Interviewer: How can a small helical binder grip a surface that mixes greasy side chains with charged ones? Our target is a DUF6879 family protein from Micromonosporaceae.

Target sequence: MEDPTSFEYLMEHFRTAAFRLEVRRSYGIPSEDAAFQTFLAGDDPGADWLSDWLGGVREKTAAGRRIERVRVVDEPPSNFLRFELSVTPYNLEAGEDIRYLPRGAAEELALPNEDFWLFDARAVLILNFNDDDQFSGTKPITDPVKVAPYASAREVAWRNALSYQAYLSIMNNQKIGHR

Starting binder: QEDDDSASALEQYLRFLKRFRKAMKRARKQGNPEKLEALESLFDRFTENAGDPDALEDIVQAAEEILQ

In silico complex, binder last:
Amino acid sequence: MEDPTSFEYLMEHFRTAAFRLEVRRSYGIPSEDAAFQTFLAGDDPGADWLSDWLGGVREKTAAGRRIERVRVVDEPPSNFLRFELSVTPYNLEAGEDIRYLPRGAAEELALPNEDFWLFDARAVLILNFNDDDQFSGTKPITDPVKVAPYASAREVAWRNALSYQAYLSIMNNQKIGHR
Amino acid sequence: QEDDDSASALEQYLRFLKRFRKAMKRARKQGNPEKLEALESLFDRFTENAGDPDALEDIVQAAEEILQ
């Protein structure tokens, strides 16, 4: 990959930290759909569908690079959120740090209403989605003046988000992931 | 299934959070950096104890006492 602003390039070459903010209420992601349907049927979808991602996460985090994620989530939790919560232990075991921010707790924080990745506080990829909630491309931002608000948003989101265990303790969500 | 007890746990957390944020806003108005640093440390403990209402009450009371 030769495009230095592509997701593949930035995810491979970031030096210190990659951070993702998730603010949308729904995502049309075909690769997750079969696992989600298995979950809805009451079966264990496992983690094979995530193996490429988790493998990359293990390599990067073992080398001391951070991969961080904050999910702004609806109250009460949707079935899709319950699915995500059942999968999160695989991400955490691989070294990805995923935190949860209830939308009620996000009030007054002035977070961008955009899904984005931030790499090393220096490069932003805005993720665009069409009217059917399907991913439709990225918009890179490398101008330091334009990056600064996203770096600030990461700091605010991270400080206010709950760890997986803390979020589960509120939601009494021990049943997510039962066989 | 979804009942008042489940919503009550999240609503309790949000009510404690609102009290904590009010204390932080007051501390910012006072412009005292030592109080702000103390409140930031308490907030780390607050989020770590999000599912424990008794702990949240103690932490919010401590935050409110810092402002006195």

Designer: It must suit both kinds of chemistry. Every structure and outcome here is computed, not measured. Residues numbered up to 68 are the binder's, higher ones are the target's, and each mutant is compared with the template, the best design so far.

Interviewer: Start with tyrosine in place of Leu10 and Leu14, and leucine in place of Tyr13 and Arg21. Leu10 touches Glu75 and Ile170; Tyr13, Leu162 and Ile170; Leu14, Gly104 and Ala105; Arg21, Ala105, Leu109 and Asn160.

Designer: The modelled interface deteriorates sharply, leaving no reliable placement. Reshaping so much of the first helix probably spoils its fit.

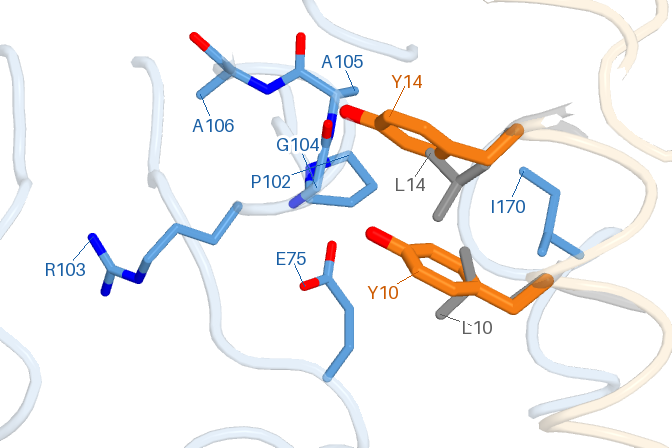
Tyrosine in place of Leu10 and Leu14, overlaid on the earlier pose near Glu75 and Gly104, with old side chains gray, new ones orange and target residues blue. Here and below, any dashes link polar atoms that lie close in one sampled model; only those that persist from model to model count as bonds in the text.

Interviewer: What about methionine in place of that Leu10, proline in place of Asp5 and tryptophan in place of Asp54? Neither aspartate makes steady contact.

Designer: The modelled interface improves, and this becomes the template. The binder shifts, losing polar bonds to Arg159, while Met10 additionally reaches Pro102. Its flexibility may help, though the other substitutions could contribute without touching the target.

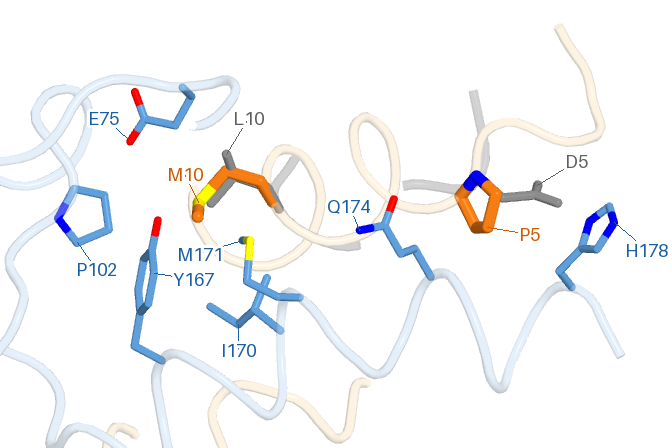
Methionine in place of Leu10 and proline in place of Asp5, with Glu75, Pro102 and Ile170.

Interviewer: Next, phenylalanine in place of Met10 and Tyr13, glutamine in place of Leu14 and leucine in place of Arg21, all interface residues.

Designer: That is predicted to be very damaging, with no dependable pose. Losing Arg21's hydrogen bonds and Leu14's greasy contact may both matter.

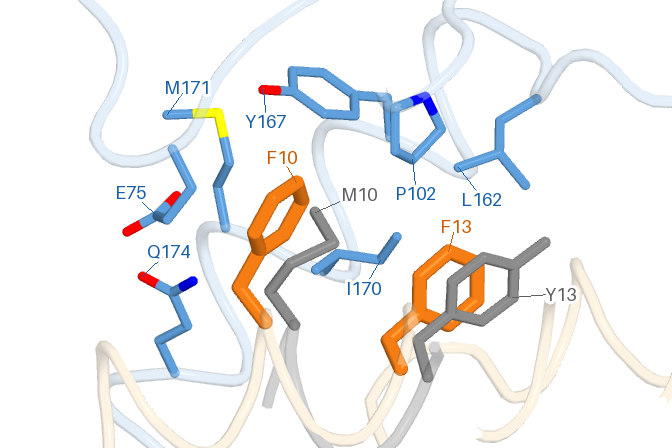
Phenylalanine in place of Met10 and Tyr13, near Pro102, Leu162 and Ile170.

Interviewer: And glutamate in place of Asp3, serine in place of Ala9, and arginine in place of Lys25 and Glu40? Ala9 grazes Ile170 and Asn173, Glu40 grazes Arg159, and the others lack steady contact.

Designer: They are predicted to be tolerated, without gain, so the template stays. Ser9 meets Ile170 and Arg25 pairs with Glu108, but Arg21 leaves Leu109, perhaps offsetting that.

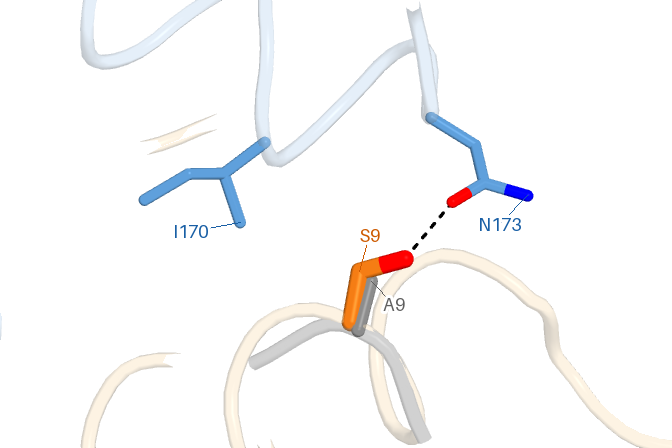
Serine in place of Ala9, beside Ile170 and Asn173.

Interviewer: Consider tryptophan in place of Tyr13, tyrosine in place of Leu14 and Phe43, and phenylalanine in place of Glu40. Phe43 rests on Asn160.

Designer: The modelled interaction gets much weaker, and no convincing pose emerges. The larger rings may crowd the interface.

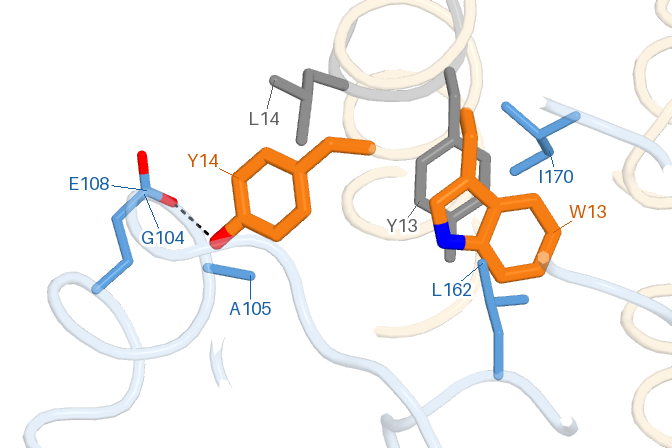
Tyrosine in place of Leu14 and tryptophan in place of Tyr13, near Gly104 and Leu162.

Interviewer: Take asparagine in place of Asp3, leucine in place of Tyr13, aspartate in place of Glu40 and valine in place of Thr47, which touches Leu162.

Designer: The predicted effect is strongly negative, with the placement uncertain. Leucine may cover Leu162 and Ile170 less well than a ring.

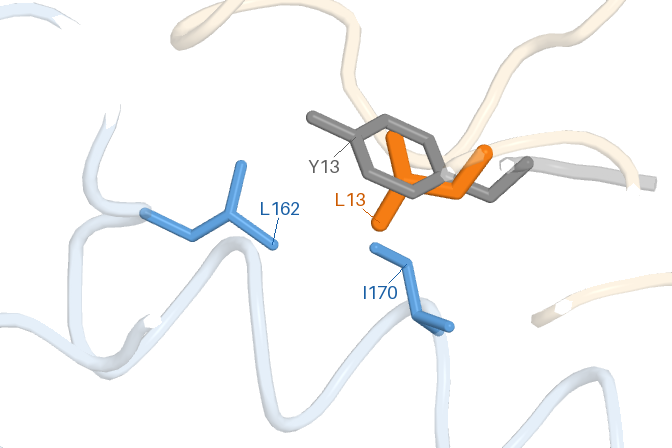
Leucine in place of Tyr13, near Leu162 and Ile170.

Interviewer: How about phenylalanine in place of Tyr13, aspartate in place of Glu40, histidine in place of Phe43, by Asn160, and methionine in place of Leu67, which has no steady partner?

Designer: The modelled interface deteriorates greatly. Phe13 retains its packing, Asp40 pairs with Arg159 and His43 bonds to Asn160, but the binder shifts and Arg21 loses its hydrogen bonds. Added polar contacts apparently guarantee little.

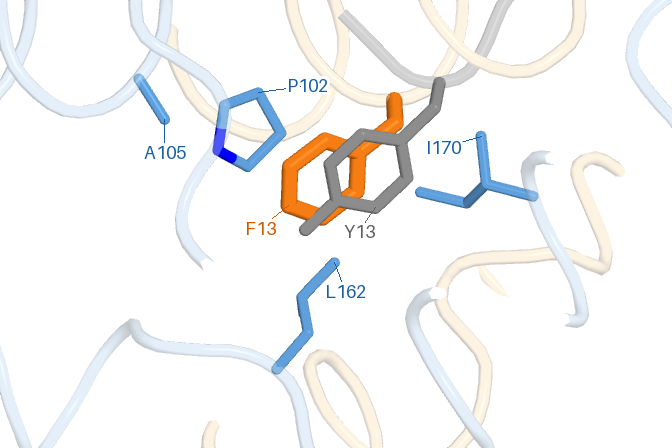
Phenylalanine in place of Tyr13, with Pro102, Leu162 and Ile170.

Interviewer: Then asparagine in place of Asp3, glutamine in place of Arg21 and threonine in place of Pro53? Arg21 bonds to Asn160 and Ala105's backbone; Pro53 brushes Asn173.

Designer: The modelled interaction weakens drastically and the pose is unresolved. Glutamine may be too short to serve as arginine does.

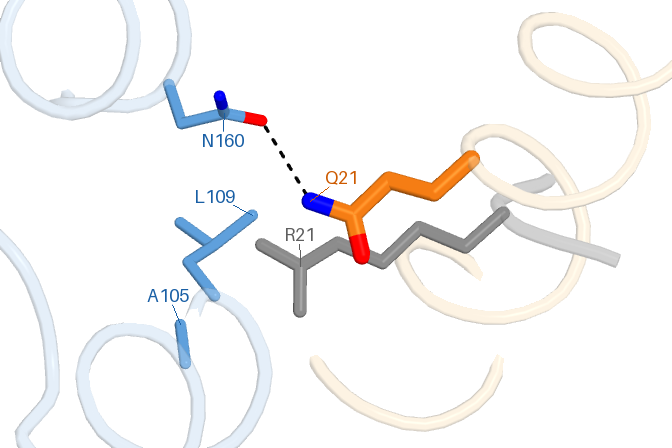
Glutamine in place of Arg21, near Ala105, Leu109 and Asn160.

Interviewer: Suppose we put leucine in place of Ala9, lysine in place of Tyr13 and glycine in place of Leu17, which touches Ala105.

Designer: That is predicted to be severely damaging, without a credible pose. Lysine brings charge to a greasy patch, and glycine may loosen the helix.

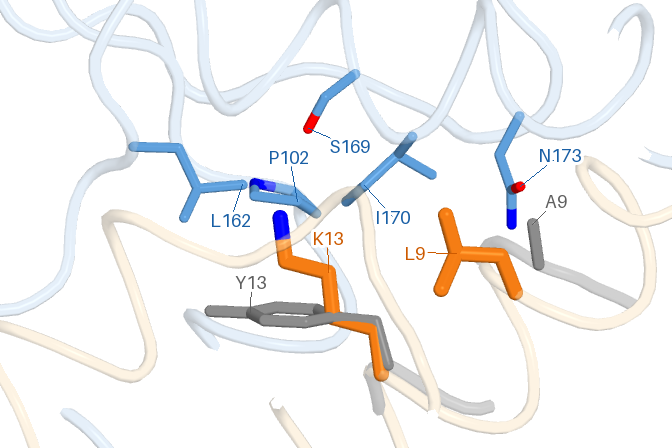
Lysine in place of Tyr13 and leucine in place of Ala9, overlaid on the earlier pose near Leu162 and Ile170.

Interviewer: Now glycine in place of Ser6, glutamine in place of Ala7, phenylalanine in place of Leu17 and arginine in place of Thr47. Only the latter two have steady partners, Ala105 and Leu162 respectively.

Designer: The modelled interaction gets stronger, giving a new template. Phe17 spans Ala105, Glu108, Leu109 and Asn160. Arg47 bonds to the backbone of Arg159 and Ala161, despite nearby Arg99's like charge. The binder shifts and Arg21 loses its hydrogen bonds. Broader packing plausibly helps, but no substitution is isolated.

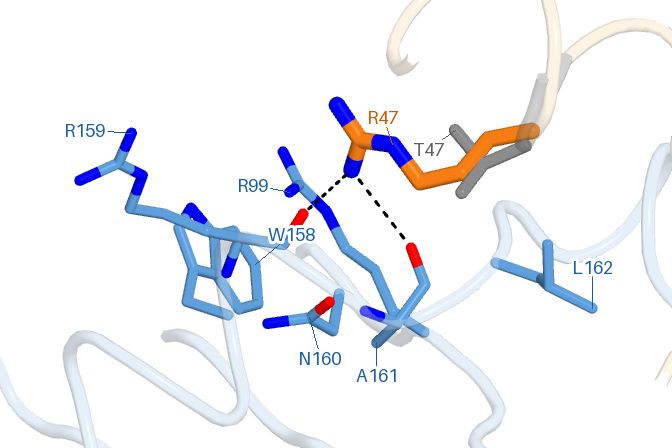
Arginine in place of Thr47, with Arg99, Arg159 and Ala161.

Interviewer: What of leucine in place of Ser8, histidine in place of Met10 and threonine in place of Leu14? Ser8 skims Gln174, Met10 now also touches Tyr167, and Leu14 covers Gly104 and Ala105.

Designer: The predicted effect is negative. His10 bonds to Tyr167 and Thr14 to Glu75, but position 14 loses Ala105. Nonpolar packing seems preferable here.

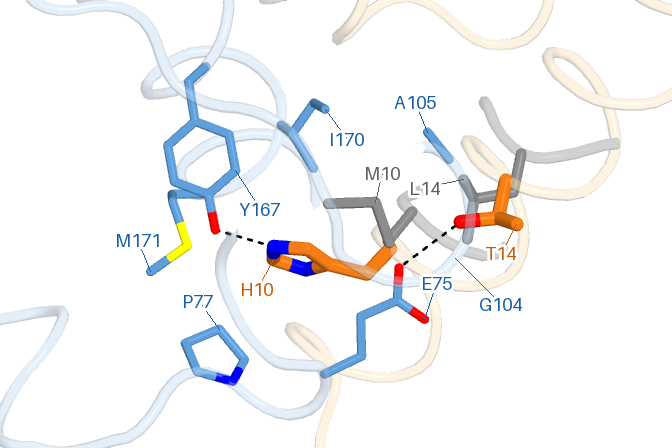
Histidine in place of Met10 and threonine in place of Leu14, near Glu75 and Tyr167.

Interviewer: And glycine in place of Ala9, glutamine in place of Tyr13, arginine in place of Glu40 and glutamate in place of Phe43? These currently meet Gln174, the greasy patch, Arg159 and Asn160 respectively.

Designer: The modelled interface deteriorates badly, with no settled pose. Removing both rings and reversing a salt bridge's charge could explain it.

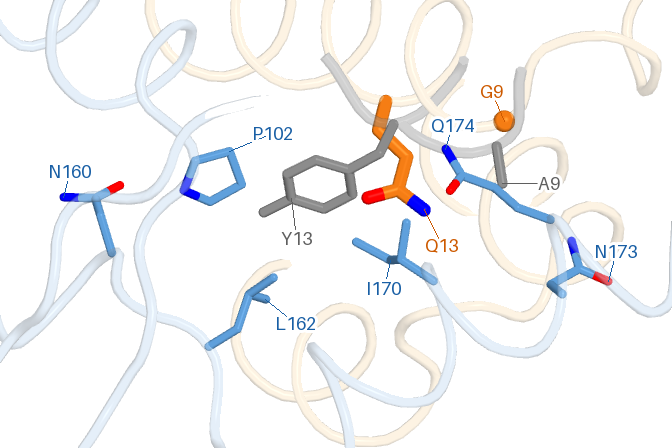
Glutamine in place of Tyr13 and glycine in place of Ala9, overlaid on the earlier pose near Ile170 and Gln174.

Interviewer: Try tryptophan in place of Arg21, asparagine in place of Phe43 and glutamine in place of Gly51. Arg21 lies against Glu108 and Leu109; Gly51's backbone bonds to Ser169 and Asn173.

Designer: The modelled interaction gets weaker. Trp21 additionally reaches Val156, but Asn43 scarcely meets Asn160 and Gln51 loses the Ser169 bond. Those losses probably dominate.

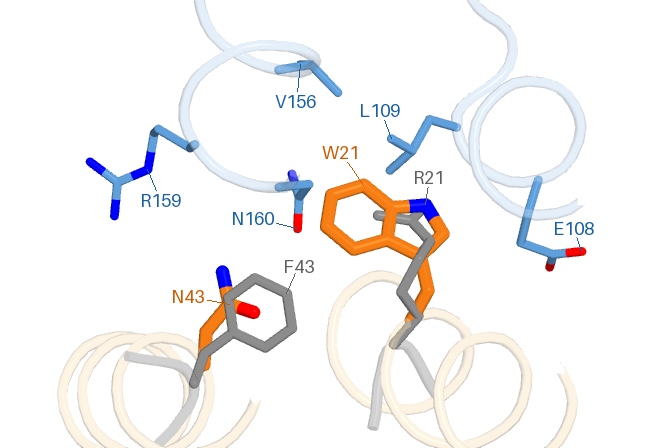
Tryptophan in place of Arg21 and asparagine in place of Phe43, near Val156 and Asn160.

Interviewer: What about aspartate in place of Ser8, alanine in place of Tyr13, threonine in place of Leu14 and leucine in place of Ala50? Like Tyr13, Ala50 touches Leu162 and Ile170.

Designer: The predicted effect is heavily negative, and the pose unreliable. Alanine probably leaves a gap, while leucine may crowd the loop.

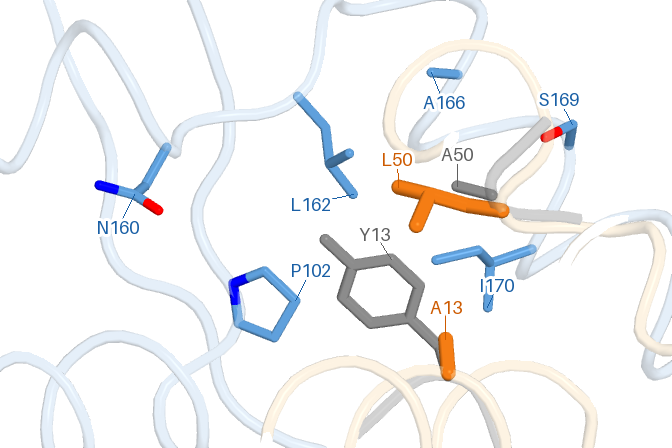
Leucine in place of Ala50 and alanine in place of Tyr13, overlaid on the earlier pose near Leu162 and Ile170.

Interviewer: Next, arginine in place of Met10, tyrosine in place of Lys18, methionine in place of Arg21 and glutamine in place of Arg47? Lys18 touches Glu108; the others keep the partners described.

Designer: The modelled interaction gets far weaker. Arg10 pairs with Glu75 but approaches positively charged Arg82, and the binder shifts, taking Leu14 off Gly104 and Ala105. The salt bridge seems poor compensation.

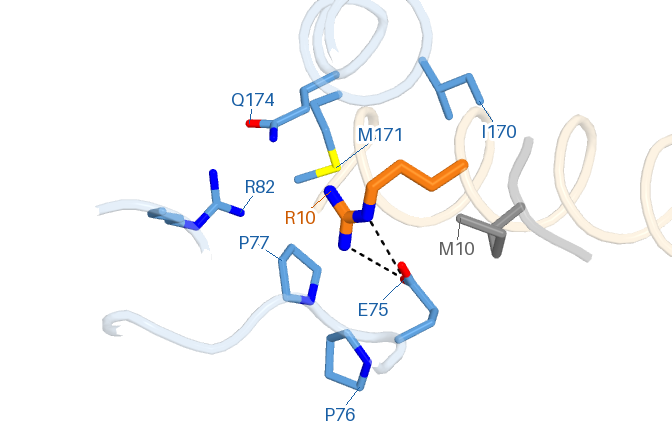
Arginine in place of Met10, with Glu75 and Arg82.

Interviewer: And glutamine in place of Phe17, leucine in place of Arg21, methionine in place of Phe43 and aspartate in place of Ala50? Together these cover Leu109, Asn160 and Leu162.

Designer: They are predicted to be highly damaging, with no trustworthy placement. Lost rings and a charge against Leu162 are plausible causes.

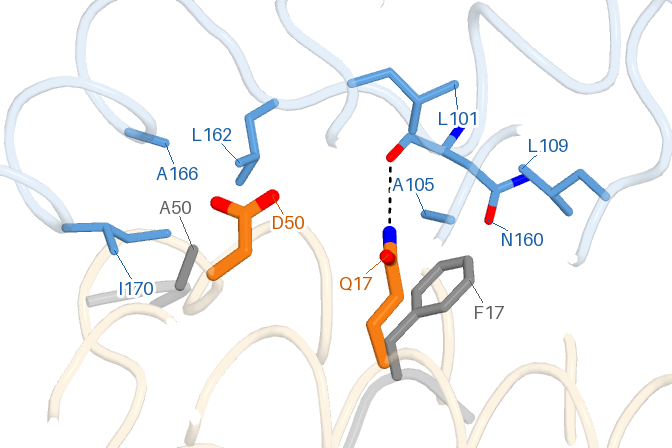
Glutamine in place of Phe17 and aspartate in place of Ala50, near Leu109 and Leu162.

Interviewer: Consider arginine in place of Glu2, valine in place of Ala9, phenylalanine in place of Tyr13 and lysine in place of Arg47. Only Glu2 lacks a steady partner.

Designer: The modelled interface is essentially unchanged, so the template stands. Phe13 keeps tyrosine's contacts, suggesting the hydroxyl is dispensable. Val9 adds Ile170 and Asn173, while Lys47 retains the bond to Arg159.

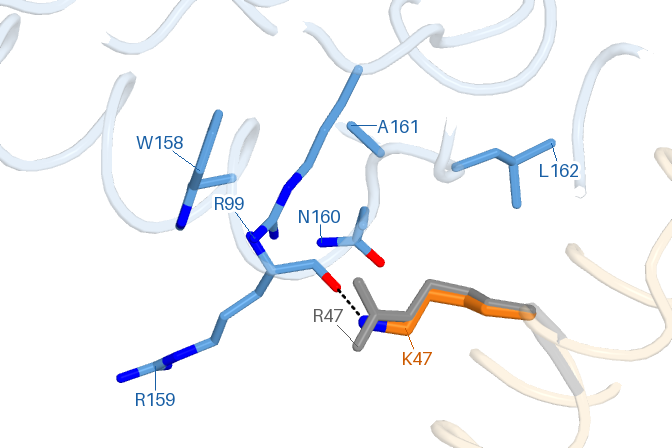
Lysine in place of Arg47, with Arg159, Asn160 and Leu162.

Interviewer: What about leucine in place of Asp4 and the backbone-bonding Arg47, and glycine in place of Pro53? Asp4 brushes His178, and Pro53 brushes Asn173.

Designer: These are predicted to be tolerated, but aren't carried forward. Leu47 still lies against Asn160 and Leu162, and Arg21 pairs with Glu108. Packing at position 47 may matter more than hydrogen bonding.

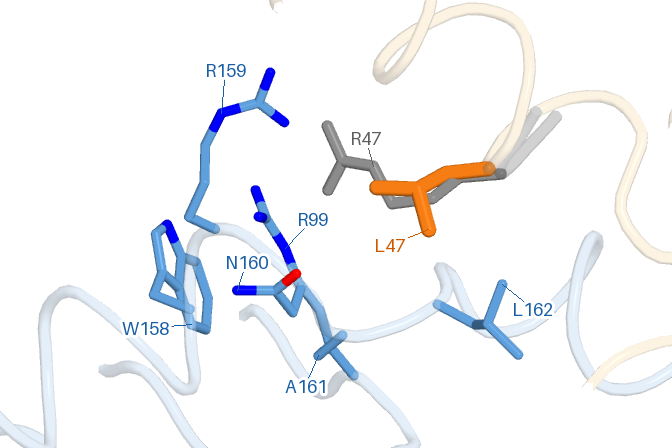
Leucine in place of Arg47, with Asn160 and Leu162.

Interviewer: Which design comes out best?

Designer: The template carrying Pro5, Gly6, Gln7, Met10, Phe17, Arg47 and Trp54. Its predicted interface is confident and far better than the start's.

Final sequence: QEDDPGQSAMEQYLRFFKRFRKAMKRARKQGNPEKLEALESLFDRFRENAGDPWALEDIVQAAEEILQ

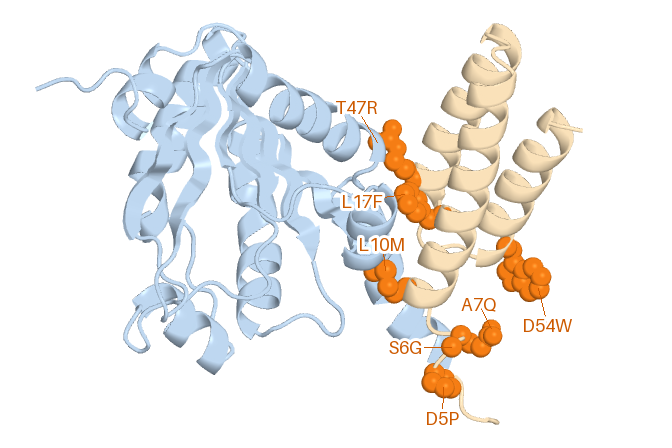
The final complex, target pale blue and binder pale orange, with changed side chains as orange spheres.

Interviewer: What does this target want?

Designer: The predictions favor nonpolar packing along the first helix: methionine at 10 against Pro102 and Ile170, tyrosine or phenylalanine at 13 over Leu162, leucine at 14 against Gly104 and Ala105, and phenylalanine at 17 reaching Leu109. They favor keeping Arg21 near Glu108, Phe43 on Asn160, and small Ala50 and Gly51 in the loop. Position 47 accepts arginine, lysine or leucine against Asn160 and Leu162. They disfavor shrinking these aromatic residues or trading greasy contacts for polar ones, though with substitutions always grouped, each preference remains an inference.